The target is a bacterial flavodoxin family protein.

Target sequence: MKILIIYDSFFGNTEKIAQAVGNSLSSKENAETIRVSKVKPEQLIGLELIIVGSPTRAFRPTKAIMHFLNKIPLNGLKGVKVAAFDTRISTADVNSRFLNILVKLFGYAAKPIADKLEKKGGSLIIPPEGFFVKDSEGPLKDGEIERAVDWAKLIIKTL

Starting minibinder sequence: LIEKILDAIADAARLSRRVLDSDDDDDDDDDEYDAVDRAFDQLGEYLRKFNPSGYRILILAQA

Folding the sequences together gives this model.
């Protein structure tokens, strides 16, 4: 099975999640984890599963992730299974009523990513997922790497 | 101040929706994505005047 895990990352947190997912999949699958800036168009040929990850910045994906998704032709992911994830600050850890309101209003990065992947013809096989950081630049909260591995195993089971 | 906060939220929502729904792939012109950043920066400025501790981290936060 040809699998791509495509990510962007500014502080390494999203990269660590993407690498954990990719390593979990690569033992018996043709899986490649690649930063979005390095993806070549021919790598999408024959793709069976694409997983796209981004940090949440101002409640949305990075420019590079959105640019990549927009370049995919209409129906370019037809017959391809898709999944999306982000990294995010936990509203439970931030004592701010206004932050909670803004998050409910604007959301996180993974939902828009999943919506774009579906718009390009992909079949979303699992709900969008978020992985938590302790602070704005990290590190990841304890247990999130293990949760990413478990998420990847669930994706394989759902195929 | 409250009215300005509500207007800034409406502006950020409109611009964010446009960028997220757009299929434009022109990577030489990302003015629309930058406009969303500026809208959230403006919202952050109003929120800081309302409660000066903490809202800057939200707008500039990256995970």
């Amino acid at each position: 099975m040809k699998i791509l895990i495509i990510y962007d990352s500014f502080f390494g947190n999203t990269e660590k999640i993407a690498q954990a997912v990719g390593n979990s999949l690569s033992s018996k699958e043709n899986a490649e984890t690649i930063r979005v800036s390095k993806v070549k168009p021919e790598q999408l040929i024959g793709l069976e599963l694409i997983i796209v990850g981004s940090p949440t910045r101002a409640f949305r994906p990075t420019k590079a992730i959105m640019h990549f998704l927009n370049k995919i032709p209409l129906n370019g992911l037809k017959g391809v299974k898709v999944a999306a994830f982000d990294t995010r600050i936990s509203t439970a850890d931030v004592n701010s009523r206004f932050l909670n309101i803004l998050v409910k209003l604007f959301g996180y990065a993974a939902k828009p990513i999943a919506d774009k992947l579906e718009k390009k013809g992909g079949s979303l096989i699992i709900p969008p997922e978020g992985f938590f950081v302790k602070d704005s630049e990290g590190p990841l909260k304890d247990g999130e790497i293990e949760r990413a591995v478990d998420w990847a195993k669930l994706i394989i089971k759902t195929l | 101040l409250i009215e300005k906060i509500l207007d800034a939220i409406a502006d950020a929502a409109r611009l964010s929706r446009r960028v997220l729904d757009s299929d434009d792939d022109d990577d030489d012109d990302d003015d629309e994505y930058d406009a969303v950043d500026r809208a959230f920066d403006q919202l952050g400025e109003y929120l800081r005047k309302f409660n000066p501790s903490g809202y800057r981290i939200l707008i500039l936060a990256q995970a």

All structures here are computed, and each change in binding reflects how a prediction rates that variant's interface, with nothing measured.

## Candidate 1: positions 33 and 61

The parent, meaning the best binder so far, receives p.Tyr33Arg and p.Ala61Gly. Its Tyr33, in helix 2, lies against target Arg60, Thr62, Lys63 and Met66 and hydrogen-bonds to Arg60 and the Pro61 backbone. Its Ala61, in helix 3, only grazes the target around Ala58.

Predicted affinity is lower, and both mutations are dropped. No reliable binding pose emerges. Arginine may be repelled by the target's basic residues, and glycine may loosen the helix, but their effects cannot be separated.

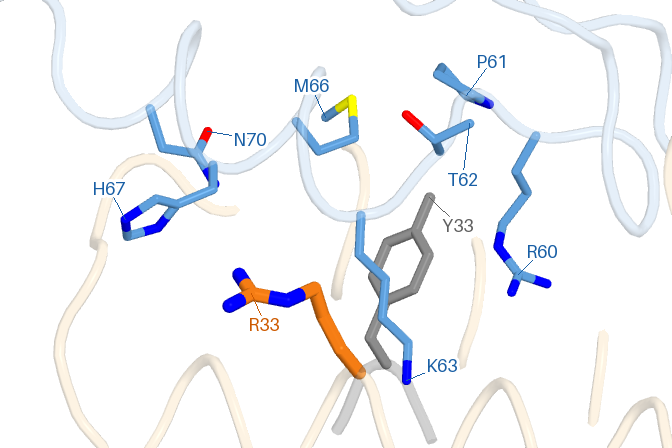
The p.Tyr33Arg site beside target Arg60, Lys63 and Met66, with the old side chain gray, the new one orange and target residues blue. Each close-up shows one of several predicted models, with close polar atoms joined by dashes; the text goes by what most predictions agree on, which may be fewer bonds.

## Candidate 2: position 36

In helix 2, p.Val36Asp replaces a valine resting against target Arg60.

Predicted affinity is much lower, so valine stays. The complex has no trustworthy pose. Although aspartate could pair with arginine, binder Asp37 already does so, and another charge in this acidic stretch may cost more in desolvation and repulsion than it returns.

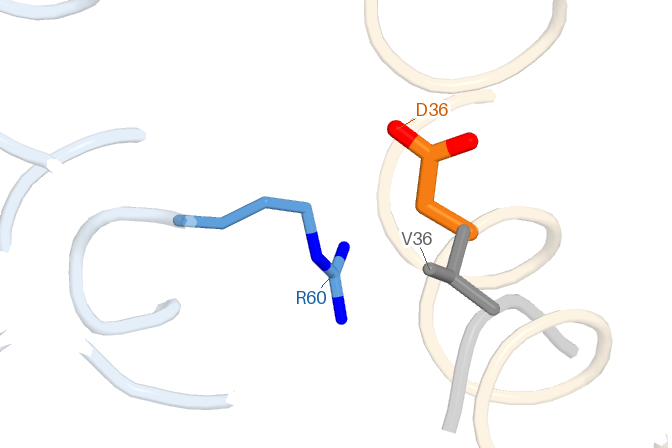
The p.Val36Asp mutation with target Arg60.

## Candidate 3: position 34

Binder Asp34 forms a salt bridge with target Lys63, and p.Asp34Glu lengthens it by one methylene.

The parent stands, as predicted affinity is about the same. Glu34 finds no lasting partner, and binder Tyr33 loses its packing with target Arg60 and its bond to Pro61. The salt bridge therefore seems dispensable.

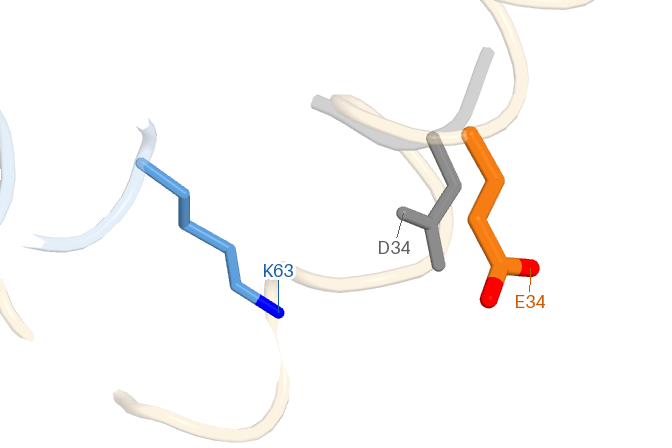
The p.Asp34Glu mutation with target Lys63.

## Candidate 4: position 9

The mutation p.Ile9Val shortens a helix 1 side chain that touches target Leu102 and Phe106.

Predicted affinity hardly moves, and isoleucine is retained. Val9 reaches only Phe106, while binder Leu58 parts from target Leu99. These hydrophobic contacts apparently contribute little.

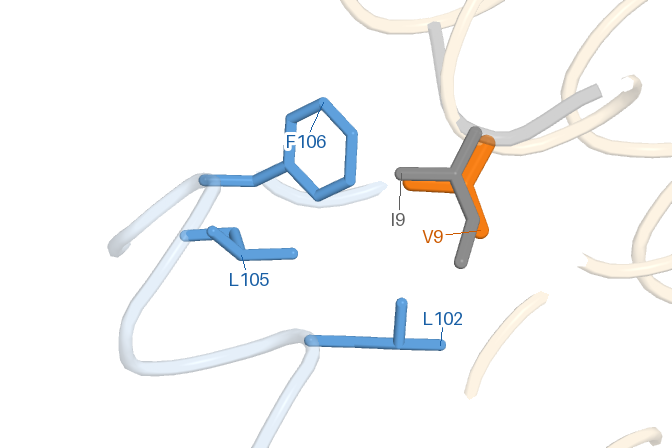
The p.Ile9Val mutation near target Leu102, Leu105 and Phe106.

## Candidate 5: positions 16 and 47

This candidate combines p.Ser16His in helix 1 with p.Leu47Tyr in helix 2. Binder Ser16 has no consistent target contact, and Leu47 just brushes target Leu102.

Predicted affinity is higher, making this the new parent. His16 hydrogen-bonds to the backbone of target Phe59 and fits against Phe59, Arg60 and Phe106. Binder Tyr47 and Leu43 meet target Phe98, while binder Phe50 leaves it. Both new rings plausibly fill unused space beside target aromatics, though neither can be credited alone.

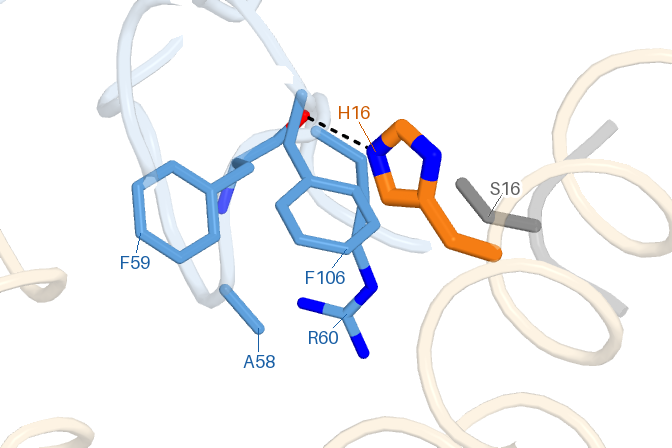
The p.Ser16His mutation among target Ala58, Phe59, Arg60 and Phe106.

## Candidate 6: position 20

Binder Leu20, in helix 1, sits against target Pro112. Here p.Leu20Arg makes it longer and positively charged.

The result is lower predicted affinity, and leucine remains. Arg20 still touches Pro112, and binder His16 gains a bond to the target Phe106 backbone, so the contacts do not explain the drop. A charge may be unwelcome at this nonpolar spot near target Lys116.

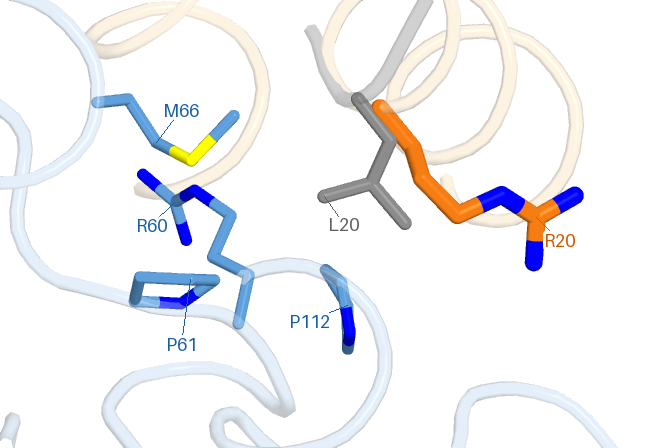
The p.Leu20Arg mutation near target Arg60, Pro61, Met66 and Pro112.

## Candidate 7: position 57

In helix 3, p.Ile57Val removes a methyl group from a residue contacting target Phe98 and Leu102.

Predicted affinity comes out higher, and the mutation passes into the parent. Val57 only skims target Leu99, while binder Ile9 now reaches Phe98. The smaller side chain may let the helices settle more comfortably, although the contacts alone do not account for the gain.

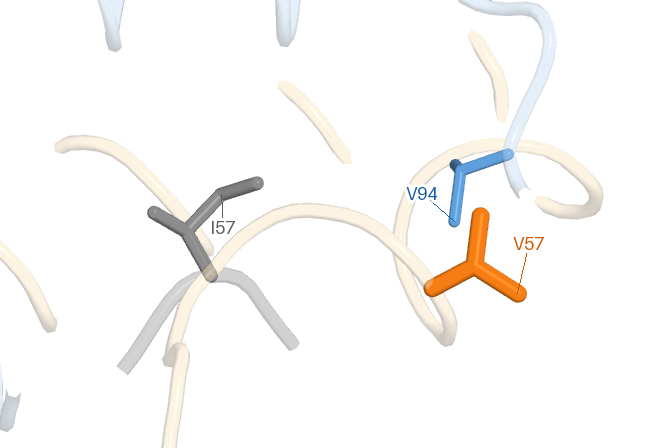
The p.Ile57Val mutation near target Val94, with the old binder superimposed on the new pose.

## Candidate 8: positions 19 and 33

Here p.Val19Tyr accompanies p.Tyr33Arg. Binder Val19, in helix 1, scarcely reaches target Met66, whereas Tyr33 covers Arg60, Thr62, Lys63 and Met66 and bonds to the Pro61 backbone.

Predicted affinity is essentially unchanged, and neither mutation is adopted. Arg33 makes no stable contact, but Tyr19 lies against target Arg60, Lys63 and Met66 and hydrogen-bonds to the backbone from Pro61 to Lys63. A tyrosine from another helix seems to take over the vacated site, which could explain the contrast with candidate 1.

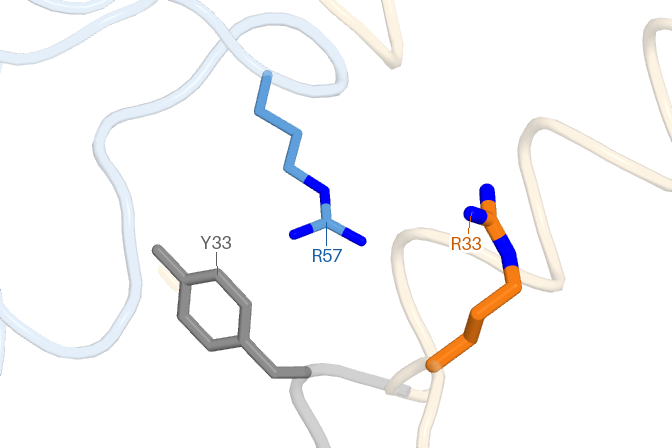
The p.Tyr33Arg mutation with target Arg57, showing the old binder superimposed on the new pose.

## Candidate 9: position 20

With p.Leu20Trp, a large ring replaces the binder leucine that touches target Pro112 and bonds through its backbone to Lys116.

Predicted affinity is far lower, so the parent is kept. Trp20 spreads across target Pro61, Met66 and Pro112, but the Lys116 bond disappears and binder His16 loses its packing with target Phe59. The indole probably crowds the site. Together with the arginine result, this suggests a preference for a compact nonpolar residue.

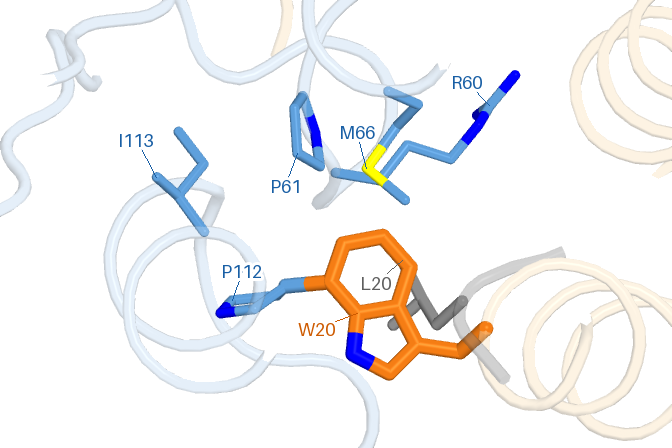
The p.Leu20Trp mutation among target Pro61, Met66, Pro112 and Ile113.

## Candidate 10: position 40

Binder Phe40, in helix 2, nestles against target Ala58, Phe59 and Phe106. The mutation p.Phe40Tyr adds a hydroxyl to it.

Phenylalanine stays, because predicted affinity is lower. Tyr40 keeps the same neighbours, but binder His16 loses its hydrogen bond to the target Phe59 backbone. The hydroxyl may disturb that adjacent interaction in a snug, mostly nonpolar site.

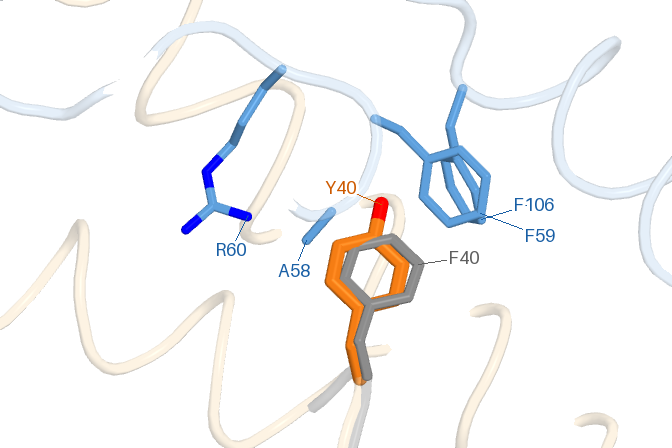
The p.Phe40Tyr mutation beside target Ala58, Phe59, Arg60 and Phe106.

## Candidate 11: positions 27 and 61

The mutations are p.Asp27Glu and p.Ala61Met. Binder Asp27, early in helix 2, has no regular partner, and Ala61 lightly touches target Thr56 to Ala58, Arg88 and Ile89.

Predicted affinity stays level, and the pair is set aside. Glu27 hydrogen-bonds to target His67, while Met61 meets Phe59 and forms a backbone bond with Ala58. The added contacts bring no net benefit, perhaps because ordering long, flexible side chains has its own cost.

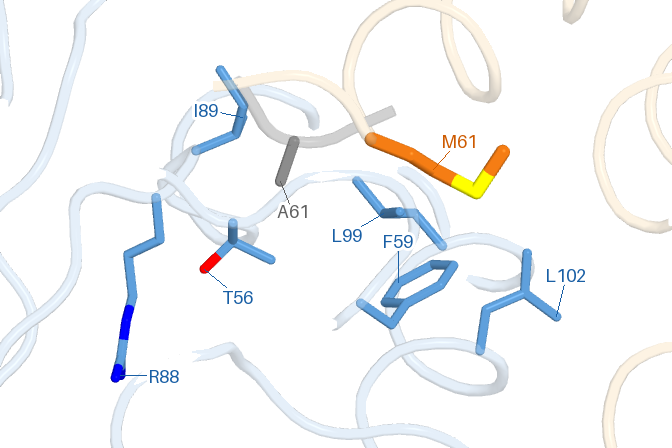
The p.Ala61Met mutation near target Thr56, Phe59, Arg88 and Ile89.

## Candidate 12: position 27

On its own, p.Asp27Asn neutralizes the binder aspartate that lacks a lasting target contact.

There is no appreciable change in predicted affinity, and the parent carries on. Asn27 is equally unengaged, suggesting that this charge matters little to the interface.

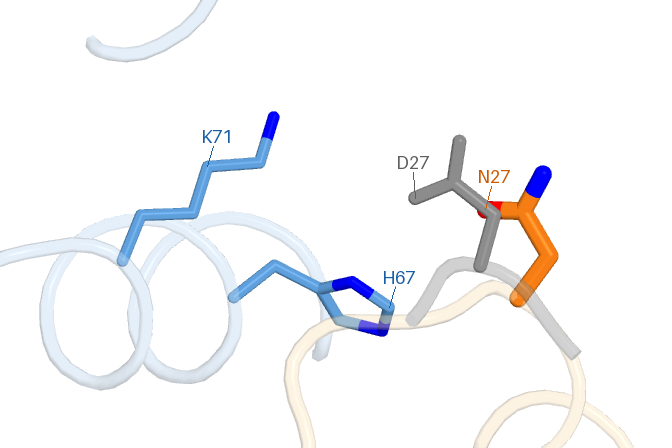
The p.Asp27Asn mutation near target His67 and Lys71.

## Candidate 13: position 29

In the same acidic stretch, p.Asp29Phe replaces a residue in marginal contact with target His67.

Higher predicted affinity makes this candidate the parent. Phe29 lies against target Met66 and His67, and binder Asp25 and Asp30 gain hydrogen bonds to His67. The ring likely covers surface that aspartate could not use, and may steady its neighbours too.

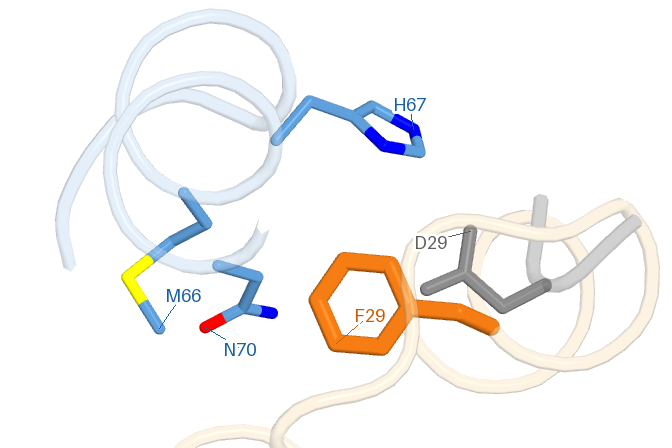
The p.Asp29Phe mutation beside target Met66, His67 and Asn70.

## Candidate 14: positions 13, 24 and 36

This candidate carries p.Ala13Arg, p.Asp24Gly and p.Val36Thr. Binder Ala13, in helix 1, touches target Phe106. Asp24, in the following loop, bonds through its backbone to target Asn70, and Val36 leans on target Arg60.

Predicted affinity is higher, and all three enter the parent. Arg13 extends over target Leu105 and Phe106, presumably using its aliphatic stem. Gly24 preserves the Asn70 bond, which needs no side chain. Thr36 makes only faint contact with Arg60, but unlike aspartate it is uncharged and valine-shaped. Which mutation drives the gain is unresolved.

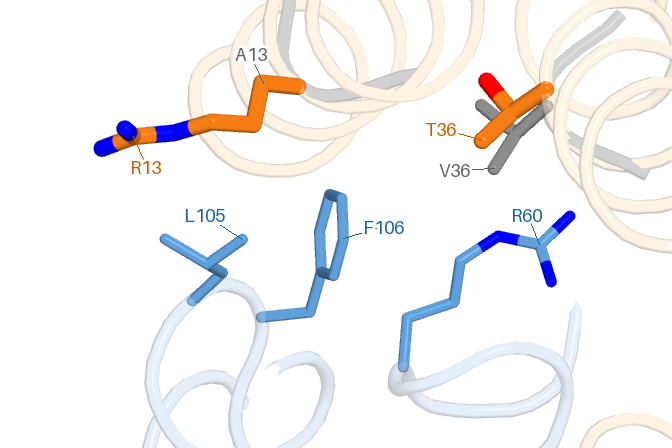
The p.Ala13Arg and p.Val36Thr mutations with target Arg60, Leu105 and Phe106.

## Candidate 15: position 33

Binder Tyr33 now rests on target Arg60, Thr62 and Lys63, with hydrogen bonds to Arg60 and the Pro61 and Lys63 backbones. The mutation p.Tyr33Glu exchanges its ring for an acid.

Predicted affinity is comparable, and tyrosine is retained. Glu33 forms a salt bridge with Arg60 and still touches Lys63. Charge pairing seems to compensate for the lost ring, an option arginine does not have on this basic surface.

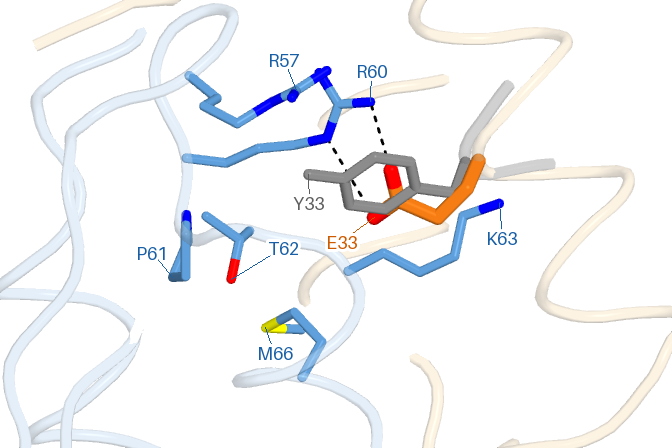
The p.Tyr33Glu mutation near target Arg60, Pro61, Thr62 and Lys63.

## Candidate 16: positions 23 and 60

Here p.Asp23Glu is paired with p.Leu60Ile. Binder Asp23, in the loop, forms a salt bridge with target Lys116, and Leu60, in helix 3, contacts target Ile89 and Val94.

Predicted affinity holds steady, so the parent does not change. Glu23 pairs with target Lys116, Lys119 and Lys120, while Ile60 merely grazes target Leu99. The mutations may offset each other, or both may matter little.

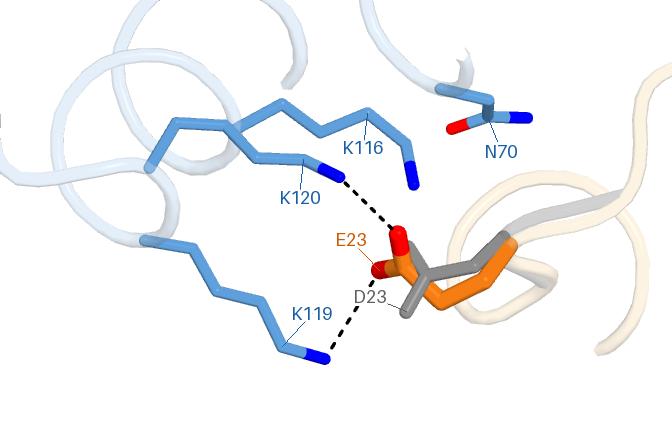
The p.Asp23Glu mutation with target Asn70, Lys116, Lys119 and Lys120.

## Candidate 17: positions 30, 40 and 60

The parent receives p.Asp30Asn, p.Phe40Tyr and p.Leu60Val. Binder Asp30 touches target Lys63 and hydrogen-bonds to His67. Binder Phe40 meets target Ala58, Phe59 and Phe106, and binder Leu60 meets target Ile89 and Val94.

Predicted affinity is lower, and none is carried forward. Asn30 and Tyr40 keep the old contacts, while Val60 shifts to target Leu99. Binder His16 again loses its bond to the target Phe59 backbone, bonding to that of Phe106 instead. Candidate 10 makes Tyr40 the likely cause, though the others may contribute.

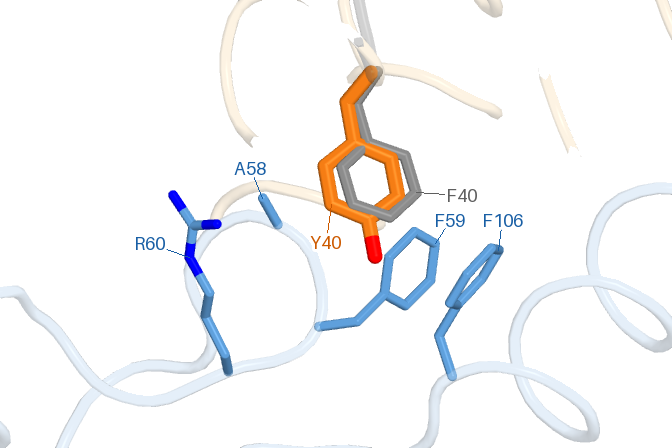
The p.Phe40Tyr mutation with target Ala58, Phe59, Arg60 and Phe106.

## Candidate 18: position 47

Binder Tyr47 lies against target Phe98, and p.Tyr47Arg replaces its ring with a flexible, charged chain.

Predicted affinity is lower, leaving tyrosine in place. Arg47 still reaches Phe98, so the loss is not one of contact. A rigid aromatic face probably suits this hydrophobic partner better.

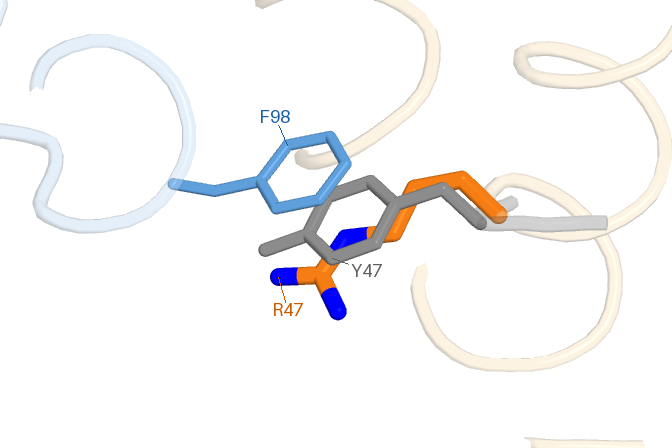
The p.Tyr47Arg mutation with target Phe98.

## What the predictions favor

The best design is candidate 14, with much higher predicted affinity than the starting binder. It carries p.Ala13Arg, p.Ser16His, p.Asp24Gly, p.Asp29Phe, p.Val36Thr, p.Leu47Tyr and p.Ile57Val.

Final sequence: LIEKILDAIADARRLHRRVLDSDGDDDDFDDEYDATDRAFDQLGEYYRKFNPSGYRVLILAQA

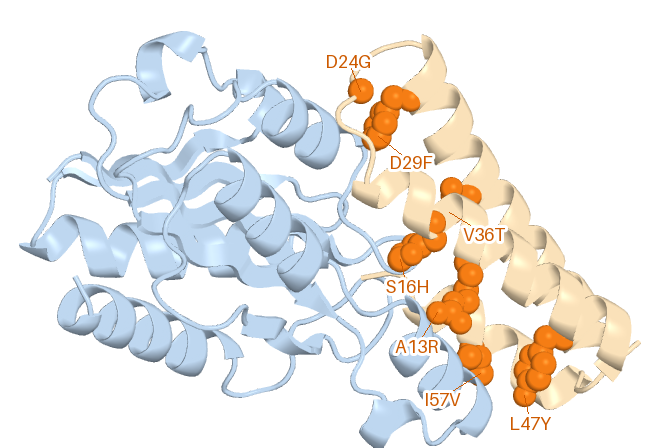
The whole final complex, with the target pale blue, the binder pale orange and side chains that differ from the start as orange spheres.

The predictions favor close-fitting rings on the target's nonpolar surface. Binder Phe40 and His16 share the site at target Phe59 and Phe106, with histidine also bonding to the Phe59 backbone. Binder Tyr47 covers target Phe98, and binder Phe29 covers target Met66 and His67. A medium-sized aliphatic residue suits binder position 20, against target Pro112, and valine is preferred to isoleucine at 57. His16, Arg13, Gly24 and Thr36 appear only in combinations, so their individual value is less certain.

Along the target's basic Arg60 and Lys63, binder position 33 accepts tyrosine or glutamate. Binder Asp23, Asp34 and Asp37 pair with target Lys116, Lys63 and Arg60 respectively, but designs that add salt bridges show no net predicted gain.

The predictions disfavor aspartate at binder position 36 and tryptophan at 20 most strongly, followed by arginine at 20 or 47 and tyrosine at 40. Fit appears to matter more than additional contacts, especially where a larger side chain would disturb the binder's His16 against target Phe59.